The target is an SCP domain-containing protein from Planctomycetota. Its binding site combines strand residues with neighbouring loops and helices, and presents both nonpolar and charged side chains.

Target sequence: MIAKMAICAALLLAPVPQTGQKATAPKDPKKVETPNDTEKSKDVGKSKDVEESKRPDLLSIEVNIISYTNAERAKHGLPALQIDRGLMKSARGHAAWMARGRRLVHTNQPLAENIAMGQPHSSHAVRDWMSSAGHRANILSRAHQRIGVAAYRTPGGTIYWCQQFRQ

Starting minibinder sequence: MTREEMEALLRRMVREAREKGSVSKKAPSGVDPMDLRRLFDELKASGKLPEAEDVSFFITLKDDGSFILKFEKR

In silico complex, binder last:
Amino acid sequence: MIAKMAICAALLLAPVPQTGQKATAPKDPKKVETPNDTEKSKDVGKSKDVEESKRPDLLSIEVNIISYTNAERAKHGLPALQIDRGLMKSARGHAAWMARGRRLVHTNQPLAENIAMGQPHSSHAVRDWMSSAGHRANILSRAHQRIGVAAYRTPGGTIYWCQQFRQ
Amino acid sequence: MTREEMEALLRRMVREAREKGSVSKKAPSGVDPMDLRRLFDELKASGKLPEAEDVSFFITLKDDGSFILKFEKR
């Protein structure tokens, strides 16, 4: 959207594309927003938390989804999934799109994906995925090495959750 | 599924969640879960489902296209 005006580029810096990027819907002042997750990211401290906490381009809720996911993998003897920048961008775009349209629909990209809506915190979303056999299989797959995640809240307070996986 | 049928389903699920703390079920065929969620939100906002004031409604979508509905008392 740039307006073309390269001016936007200046800001770009994408410093926090997630939040600073205007998750932009062009004229949507009823923007979706990333939710406040009251659980701390400290539990990520095992495998990726240092790397994730050094990633200013990730929101706490995103770090928490990843850390809860990797904690489940660790319980099953699996290596932690690595954050993939492309999957982060893909998951963010998809979760925002779902929240804006109030629809729960898988991406059309050929990748493994877990989605949900309504849970108030990242731990609830991961708990619910782990209690569903197909979703649990995505989290615990030995074929997956990389992950991207996102969460977006509608003006009415409903949160749409997304995690995407790849080799 | 008609609106009346969806309302009956929501009331039953809310009642079960209040009795058991939570309930999860695969969405029945013939209903769009997003229609159920929209109706749930409407009924709560209008005061026509007061027993749901402390009940949350969650939806997850599985890879095979099926939906899991969860209602949780809180």

All structures and binding effects described here are computed, not measured. The binder has 74 residues, so residues numbered above 100 belong to the target. Each step edits the current lead, the best design so far. Initially this is the starting design, which cannot be placed reliably on the target.

## Step 1: p.Asp63Lys

With p.Asp63Lys, predicted binding goes down. The edit reverses a charge in a binder loop, but neither version docks reliably, so contacts cannot explain the loss. Asp63 stays.

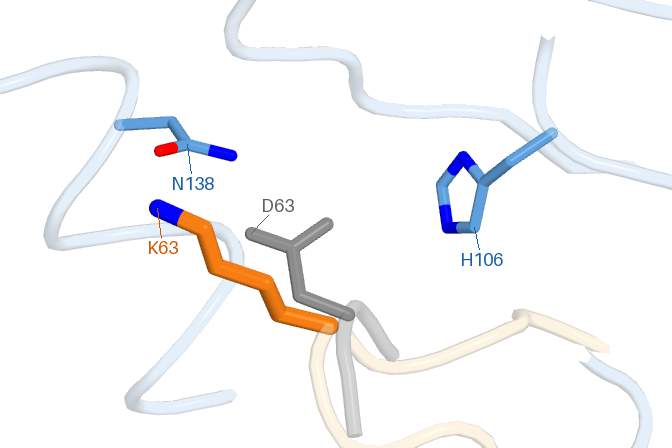
The p.Asp63Lys edit near target His106 and Asn138, with the old binder overlaid on the new pose (old side chain gray, new orange, target residues blue). The close-ups each come from a single predicted structure, whose polar contacts are dashed; some don't hold up in repeat predictions, and the text doesn't count them.

## Step 2: p.Met34Val and p.Leu61Ala

The variant carrying p.Met34Val and p.Leu61Ala is predicted to associate far more readily than the current lead. A defined complex now emerges. Val34, in binder helix 2, rests against target Arg102, Arg103 and Met117. Ala61, in strand 2, touches Leu104 and Ile115, while its backbone hydrogen-bonds to His106, His135 and the backbone of Ile115.

Smaller side chains may let the strand approach closely enough to pair with the target, although neither edit can be credited alone. Both are carried forward.

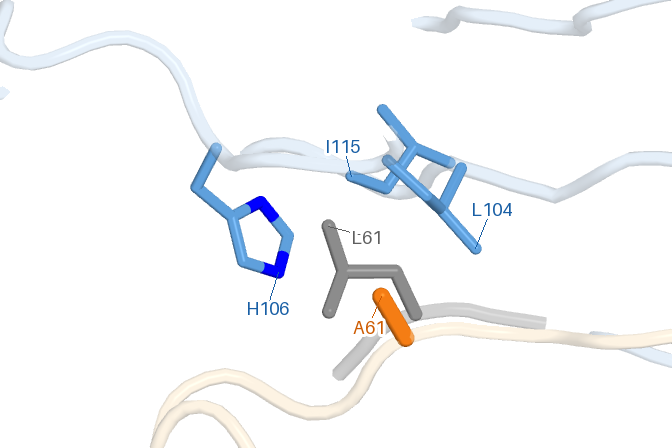
The p.Leu61Ala edit beside target Leu104, His106 and Ile115, with the old binder overlaid on the new pose.

## Step 3: p.Thr60Val and p.Lys70Leu

Together, p.Thr60Val and p.Lys70Leu appear to hurt modelled binding badly. In the current lead, Thr60 of strand 2 contacts target Ala116, and Lys70 of strand 3 forms a salt bridge with Asp128 despite lying near the positive Arg127. The variant has no reliable placement. Losing the hydroxyl, the charge or both may be responsible, and neither edit is kept.

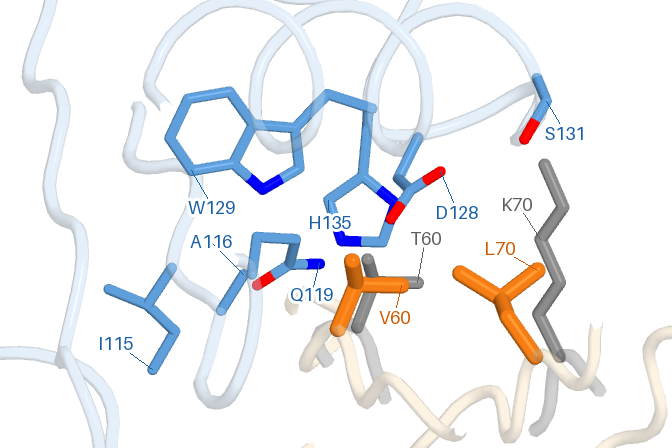
The p.Thr60Val and p.Lys70Leu edits, with target residues including Ala116, Asp128 and Trp129.

## Step 4: p.Arg37Tyr

Comparing p.Arg37Tyr with the current lead gives the variant a large predicted advantage. Arg37, in helix 2, contacts only target Met117, whereas tyrosine also reaches Gly118 and Thr158. Elsewhere, binder Thr60 gains contact with Trp129. A flat, rigid ring probably covers this uncharged patch better than a flexible, charged chain does. The variant becomes the current lead.

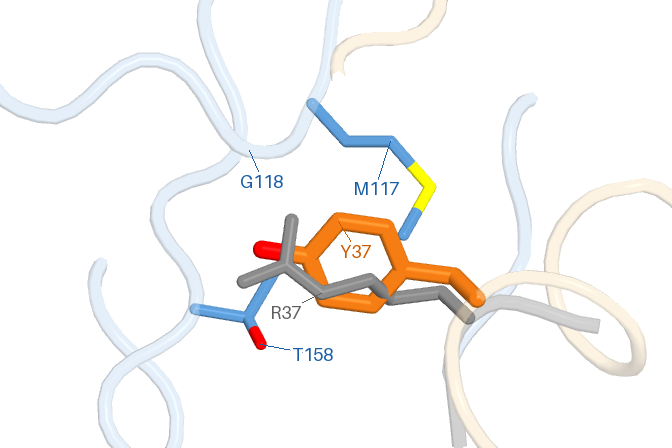
The p.Arg37Tyr edit beside target Met117, Gly118 and Thr158.

## Step 5: p.Tyr37Met and p.Phe57Gln

With p.Tyr37Met and p.Phe57Gln, computed binding falls sharply. Met37 still meets target Met117 but gives up Gly118 and Thr158. Position 57, in strand 2, only grazes Gly118 with either side chain. The contacts point toward the lost tyrosine, but Phe57 might also support the binder's fold. Both edits are discarded.

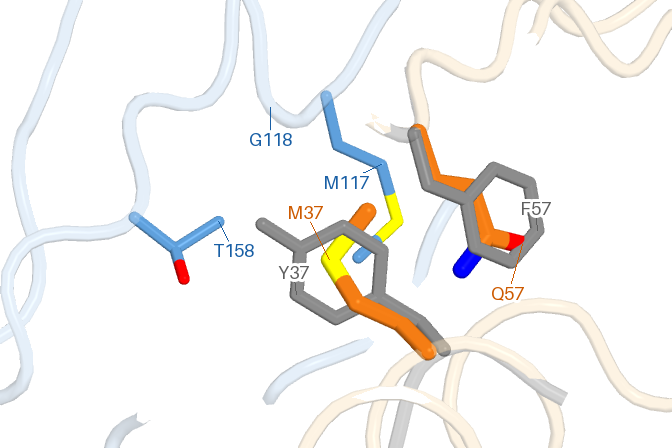
The p.Tyr37Met and p.Phe57Gln edits near target Met117, Gly118 and Thr158, with the old binder overlaid on the new pose.

## Step 6: p.Phe67Glu

The p.Phe67Glu variant is expected to associate far less readily than the current lead. Phe67, in strand 3, lies against target Leu104, and with glutamate there the binder no longer docks convincingly. Holding a carboxylate against leucine probably costs hydration without supplying a partner for the charge. Phe67 stays.

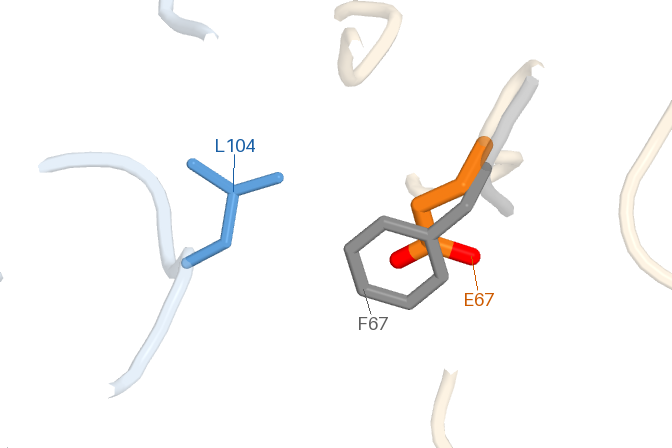
The p.Phe67Glu edit beside target Leu104.

## Step 7: p.Phe58Trp

The edit p.Phe58Trp seems to harm predicted binding greatly. Phe58, in strand 2, sits on the target loop of Gly118, Gln119 and Pro120. Tryptophan keeps these contacts, reaches Arg127 and hydrogen-bonds to the Gly118 backbone. The contacts do not explain the loss, a reminder that added interactions need not improve a design. The edit is rejected.

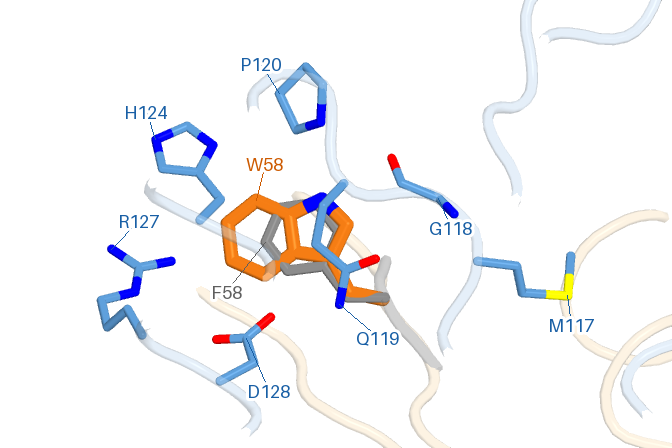
The p.Phe58Trp edit, with target residues including Gly118, Gln119, Pro120 and Arg127.

## Step 8: p.Ala61Phe

Between p.Ala61Phe and the current lead, the prediction strongly favors the lead. Ala61 sits where the binder backbone bonds to target Ile115, His106 and His135, and the variant finds no dependable pose. A bulky ring probably prevents this close approach, consistent with the uncertain docking of the Leu61 designs. Alanine is retained.

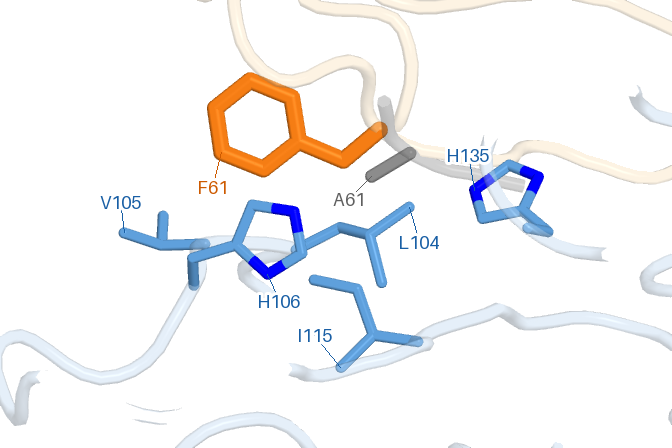
The p.Ala61Phe edit among target Leu104, Val105, His106, Ile115 and His135.

## Step 9: p.Ile68Val

With p.Ile68Val, modelled binding drops steeply. Ile68, in strand 3, only brushes target Ser132, and the shorter valine makes no lasting contact. So faint an interaction hardly explains so large a loss; isoleucine may instead help hold the binder's sheet in shape. Ile68 stays.

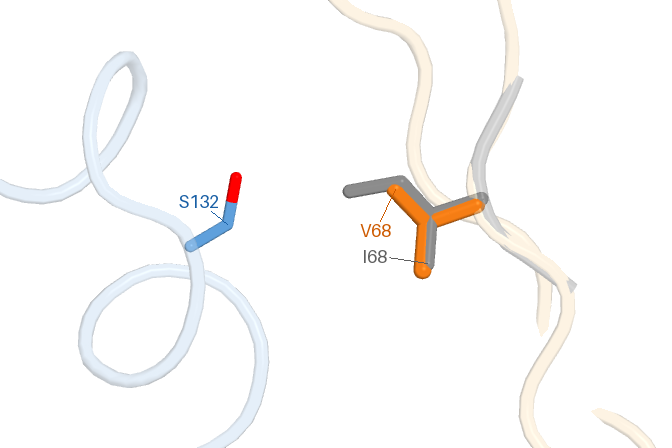
The p.Ile68Val edit near target Ser132.

## Step 10: p.Phe58Asn and p.Glu72Val

The variant with p.Phe58Asn and p.Glu72Val is predicted to associate less readily than the current lead. Asn58 contacts target Gln119 and hydrogen-bonds to its backbone, but leaves Gly118 and Pro120. In strand 3, Val72 loses the salt bridge that glutamate makes with Arg127. Either loss could matter, and neither edit is kept.

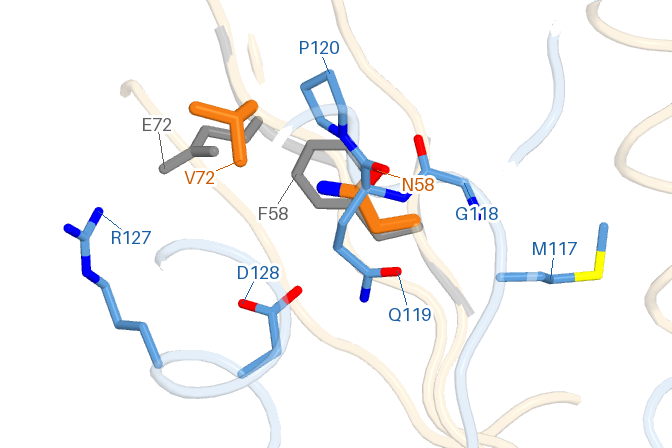
The p.Phe58Asn and p.Glu72Val edits, with target residues including Gly118, Gln119, Pro120 and Arg127.

## Step 11: p.Arg38Glu and p.Phe67His

Together, p.Arg38Glu and p.Phe67His appear to help computed binding. Arg38, in helix 2, has no consistent target partner, whereas Glu38 forms a salt bridge with Arg102. His67 preserves a ring against Leu104 and adds a hydrogen bond to that residue's backbone. Both changes make chemical sense, but their contributions cannot be separated. The pair joins the current lead.

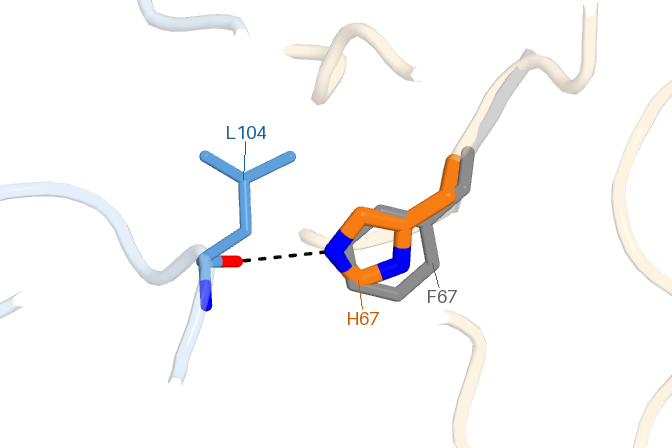
The p.Phe67His edit beside target Leu104.

## Step 12: p.Ser24Lys and p.Phe58Trp

Setting p.Ser24Lys with p.Phe58Trp against the current lead leaves the predicted advantage with the lead. Ser24, in strand 1, makes no persistent target contact, while lysine hydrogen-bonds to Ser131, including its backbone. Trp58 adds Arg127 and Asp128 to its loop contacts. These gains do not explain the decline, although step 7 casts suspicion on tryptophan. Both edits are dropped.

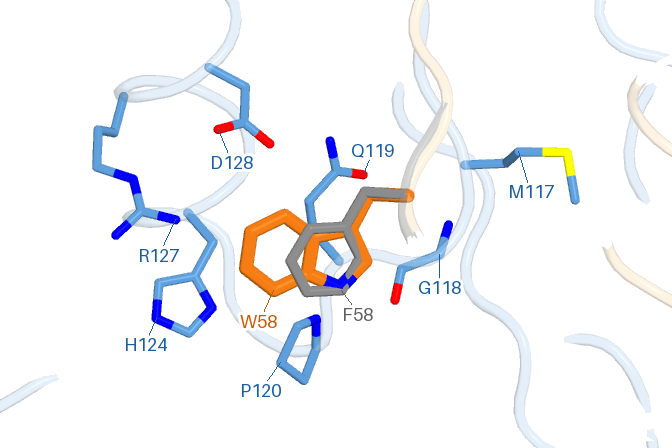
The p.Phe58Trp edit near target Gln119, Pro120, Arg127 and Asp128, with the old binder overlaid on the new pose.

## Step 13: p.Phe58Arg and p.Ala61Thr

With p.Phe58Arg and p.Ala61Thr, predicted binding stays about the same. Arg58 keeps target Gln119 and trades Gly118 and Pro120 for a salt bridge with Asp128. Thr61 preserves the backbone hydrogen bonds and the Ile115 contact, but leaves Leu104. Elsewhere, binder His67 loses its hydrogen bond, and Lys70 is no longer close to the like-charged Arg127. Gains and losses may cancel, and the current lead is unchanged.

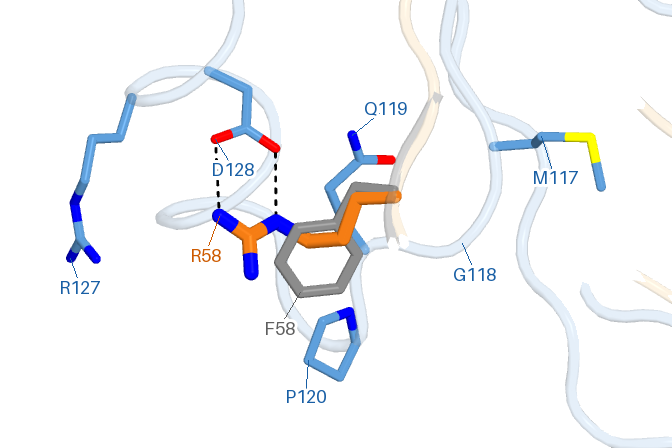
The p.Phe58Arg edit, with target residues including Gly118, Gln119, Pro120 and Asp128.

## Step 14: p.Ile59Phe and p.Thr60Lys

The variant combining p.Ile59Phe and p.Thr60Lys is modelled as associating far less readily than the current lead. In strand 2, Ile59 contacts target Leu104 and Met117 and pairs with the Met117 backbone, while Thr60 fits against Ala116 and Trp129. The variant cannot be placed with confidence. Extra bulk or a buried charge may disrupt the strand pairing, and both edits are rejected.

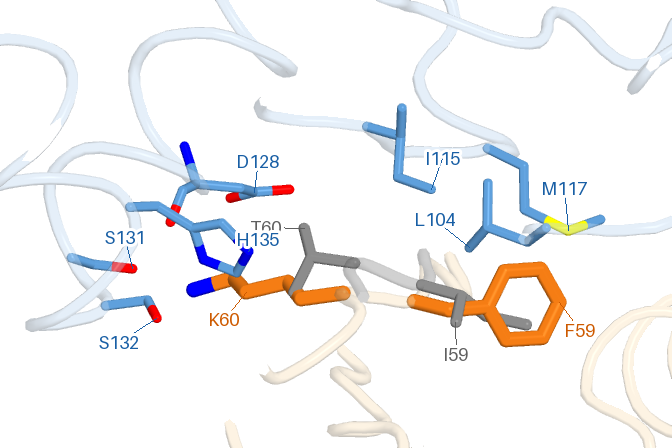
The p.Ile59Phe and p.Thr60Lys edits near target Leu104, Ile115, Met117 and Asp128, with the variant overlaid on the earlier pose.

## Step 15: p.Phe58Trp

Applied alone to the lead that now carries Glu38 and His67, p.Phe58Trp seems to hurt predicted binding. Both rings contact target Gly118, Gln119 and Pro120, so the contacts offer no explanation. The result does suggest that tryptophan alone could account for the decline in step 12. Phe58 stays.

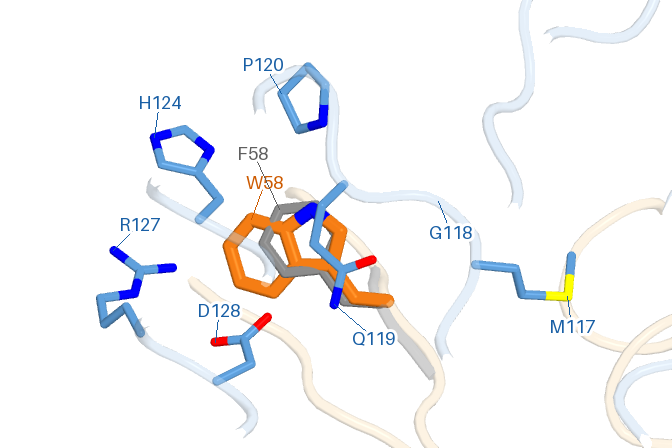
The p.Phe58Trp edit, with target residues including Gly118, Gln119 and Pro120.

## Step 16: p.Tyr37Leu and p.His67Arg

Comparing p.Tyr37Leu plus p.His67Arg with the current lead gives the lead a large computed advantage. Leu37 only skims target Met117, Gly118 and Thr158, where tyrosine sits firmly. Arg67 retains both the contact with Leu104 and the hydrogen bond to its backbone. Looser packing at position 37 is therefore the likelier cause, though it is not isolated. Neither edit is kept.

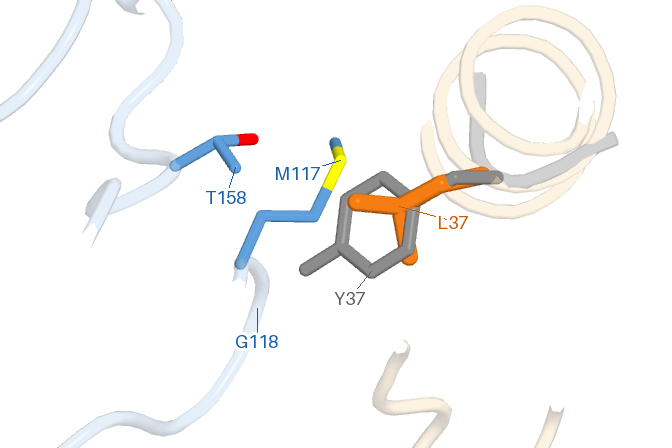
The p.Tyr37Leu edit beside target Met117, Gly118 and Thr158.

## What the target wants from a binder

The best design is the lead from step 11, carrying p.Met34Val, p.Arg37Tyr, p.Arg38Glu, p.Leu61Ala and p.Phe67His. It has a confidently modelled interface and is predicted to bind far better than the starting design.

Final sequence: MTREEMEALLRRMVREAREKGSVSKKAPSGVDPVDLYELFDELKASGKLPEAEDVSFFITAKDDGSHILKFEKR

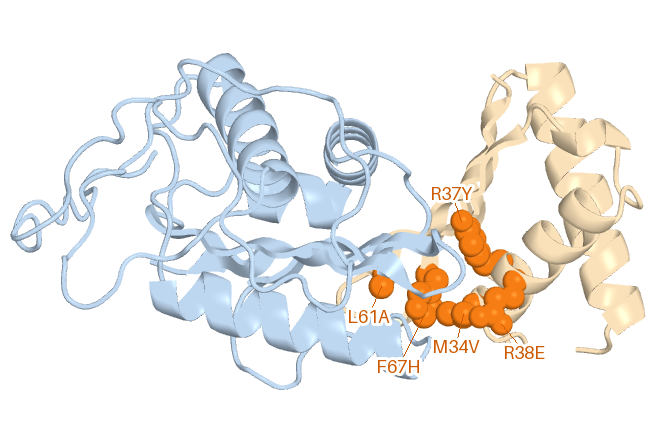
The final complex, with the target pale blue, the binder pale orange and side chains that differ from the start as orange spheres.

The predictions favor a binder whose strand 2 pairs closely with the target. The backbones of Ile59 and Ala61 bond to those of target Met117 and Ile115, and the Lys62 backbone bonds to His106. Position 61 needs a small side chain, with threonine tolerated at least alongside Arg58. Ile59 and Thr60 supply close packing, while Phe58 covers the adjacent target loop.

On helix 2, the clearest preference is for tyrosine at 37, accompanied by a compact Val34 and an acidic Glu38 facing target Arg102. On strand 3, the favored design places a hydrogen-bonding ring, His67, against Leu104, and matches Lys70 with Asp128 and Glu72 with Arg127. Apart from Tyr37, the evidence for these helix 2 and strand 3 choices comes from paired edits.

The predictions argue directly against tryptophan at binder position 58, phenylalanine at 61, glutamate at 67 and valine at 68. Less directly, they discourage enlarging residues 59 and 60, replacing the ring at 37 with an aliphatic chain, and removing the salt bridges of strand 3.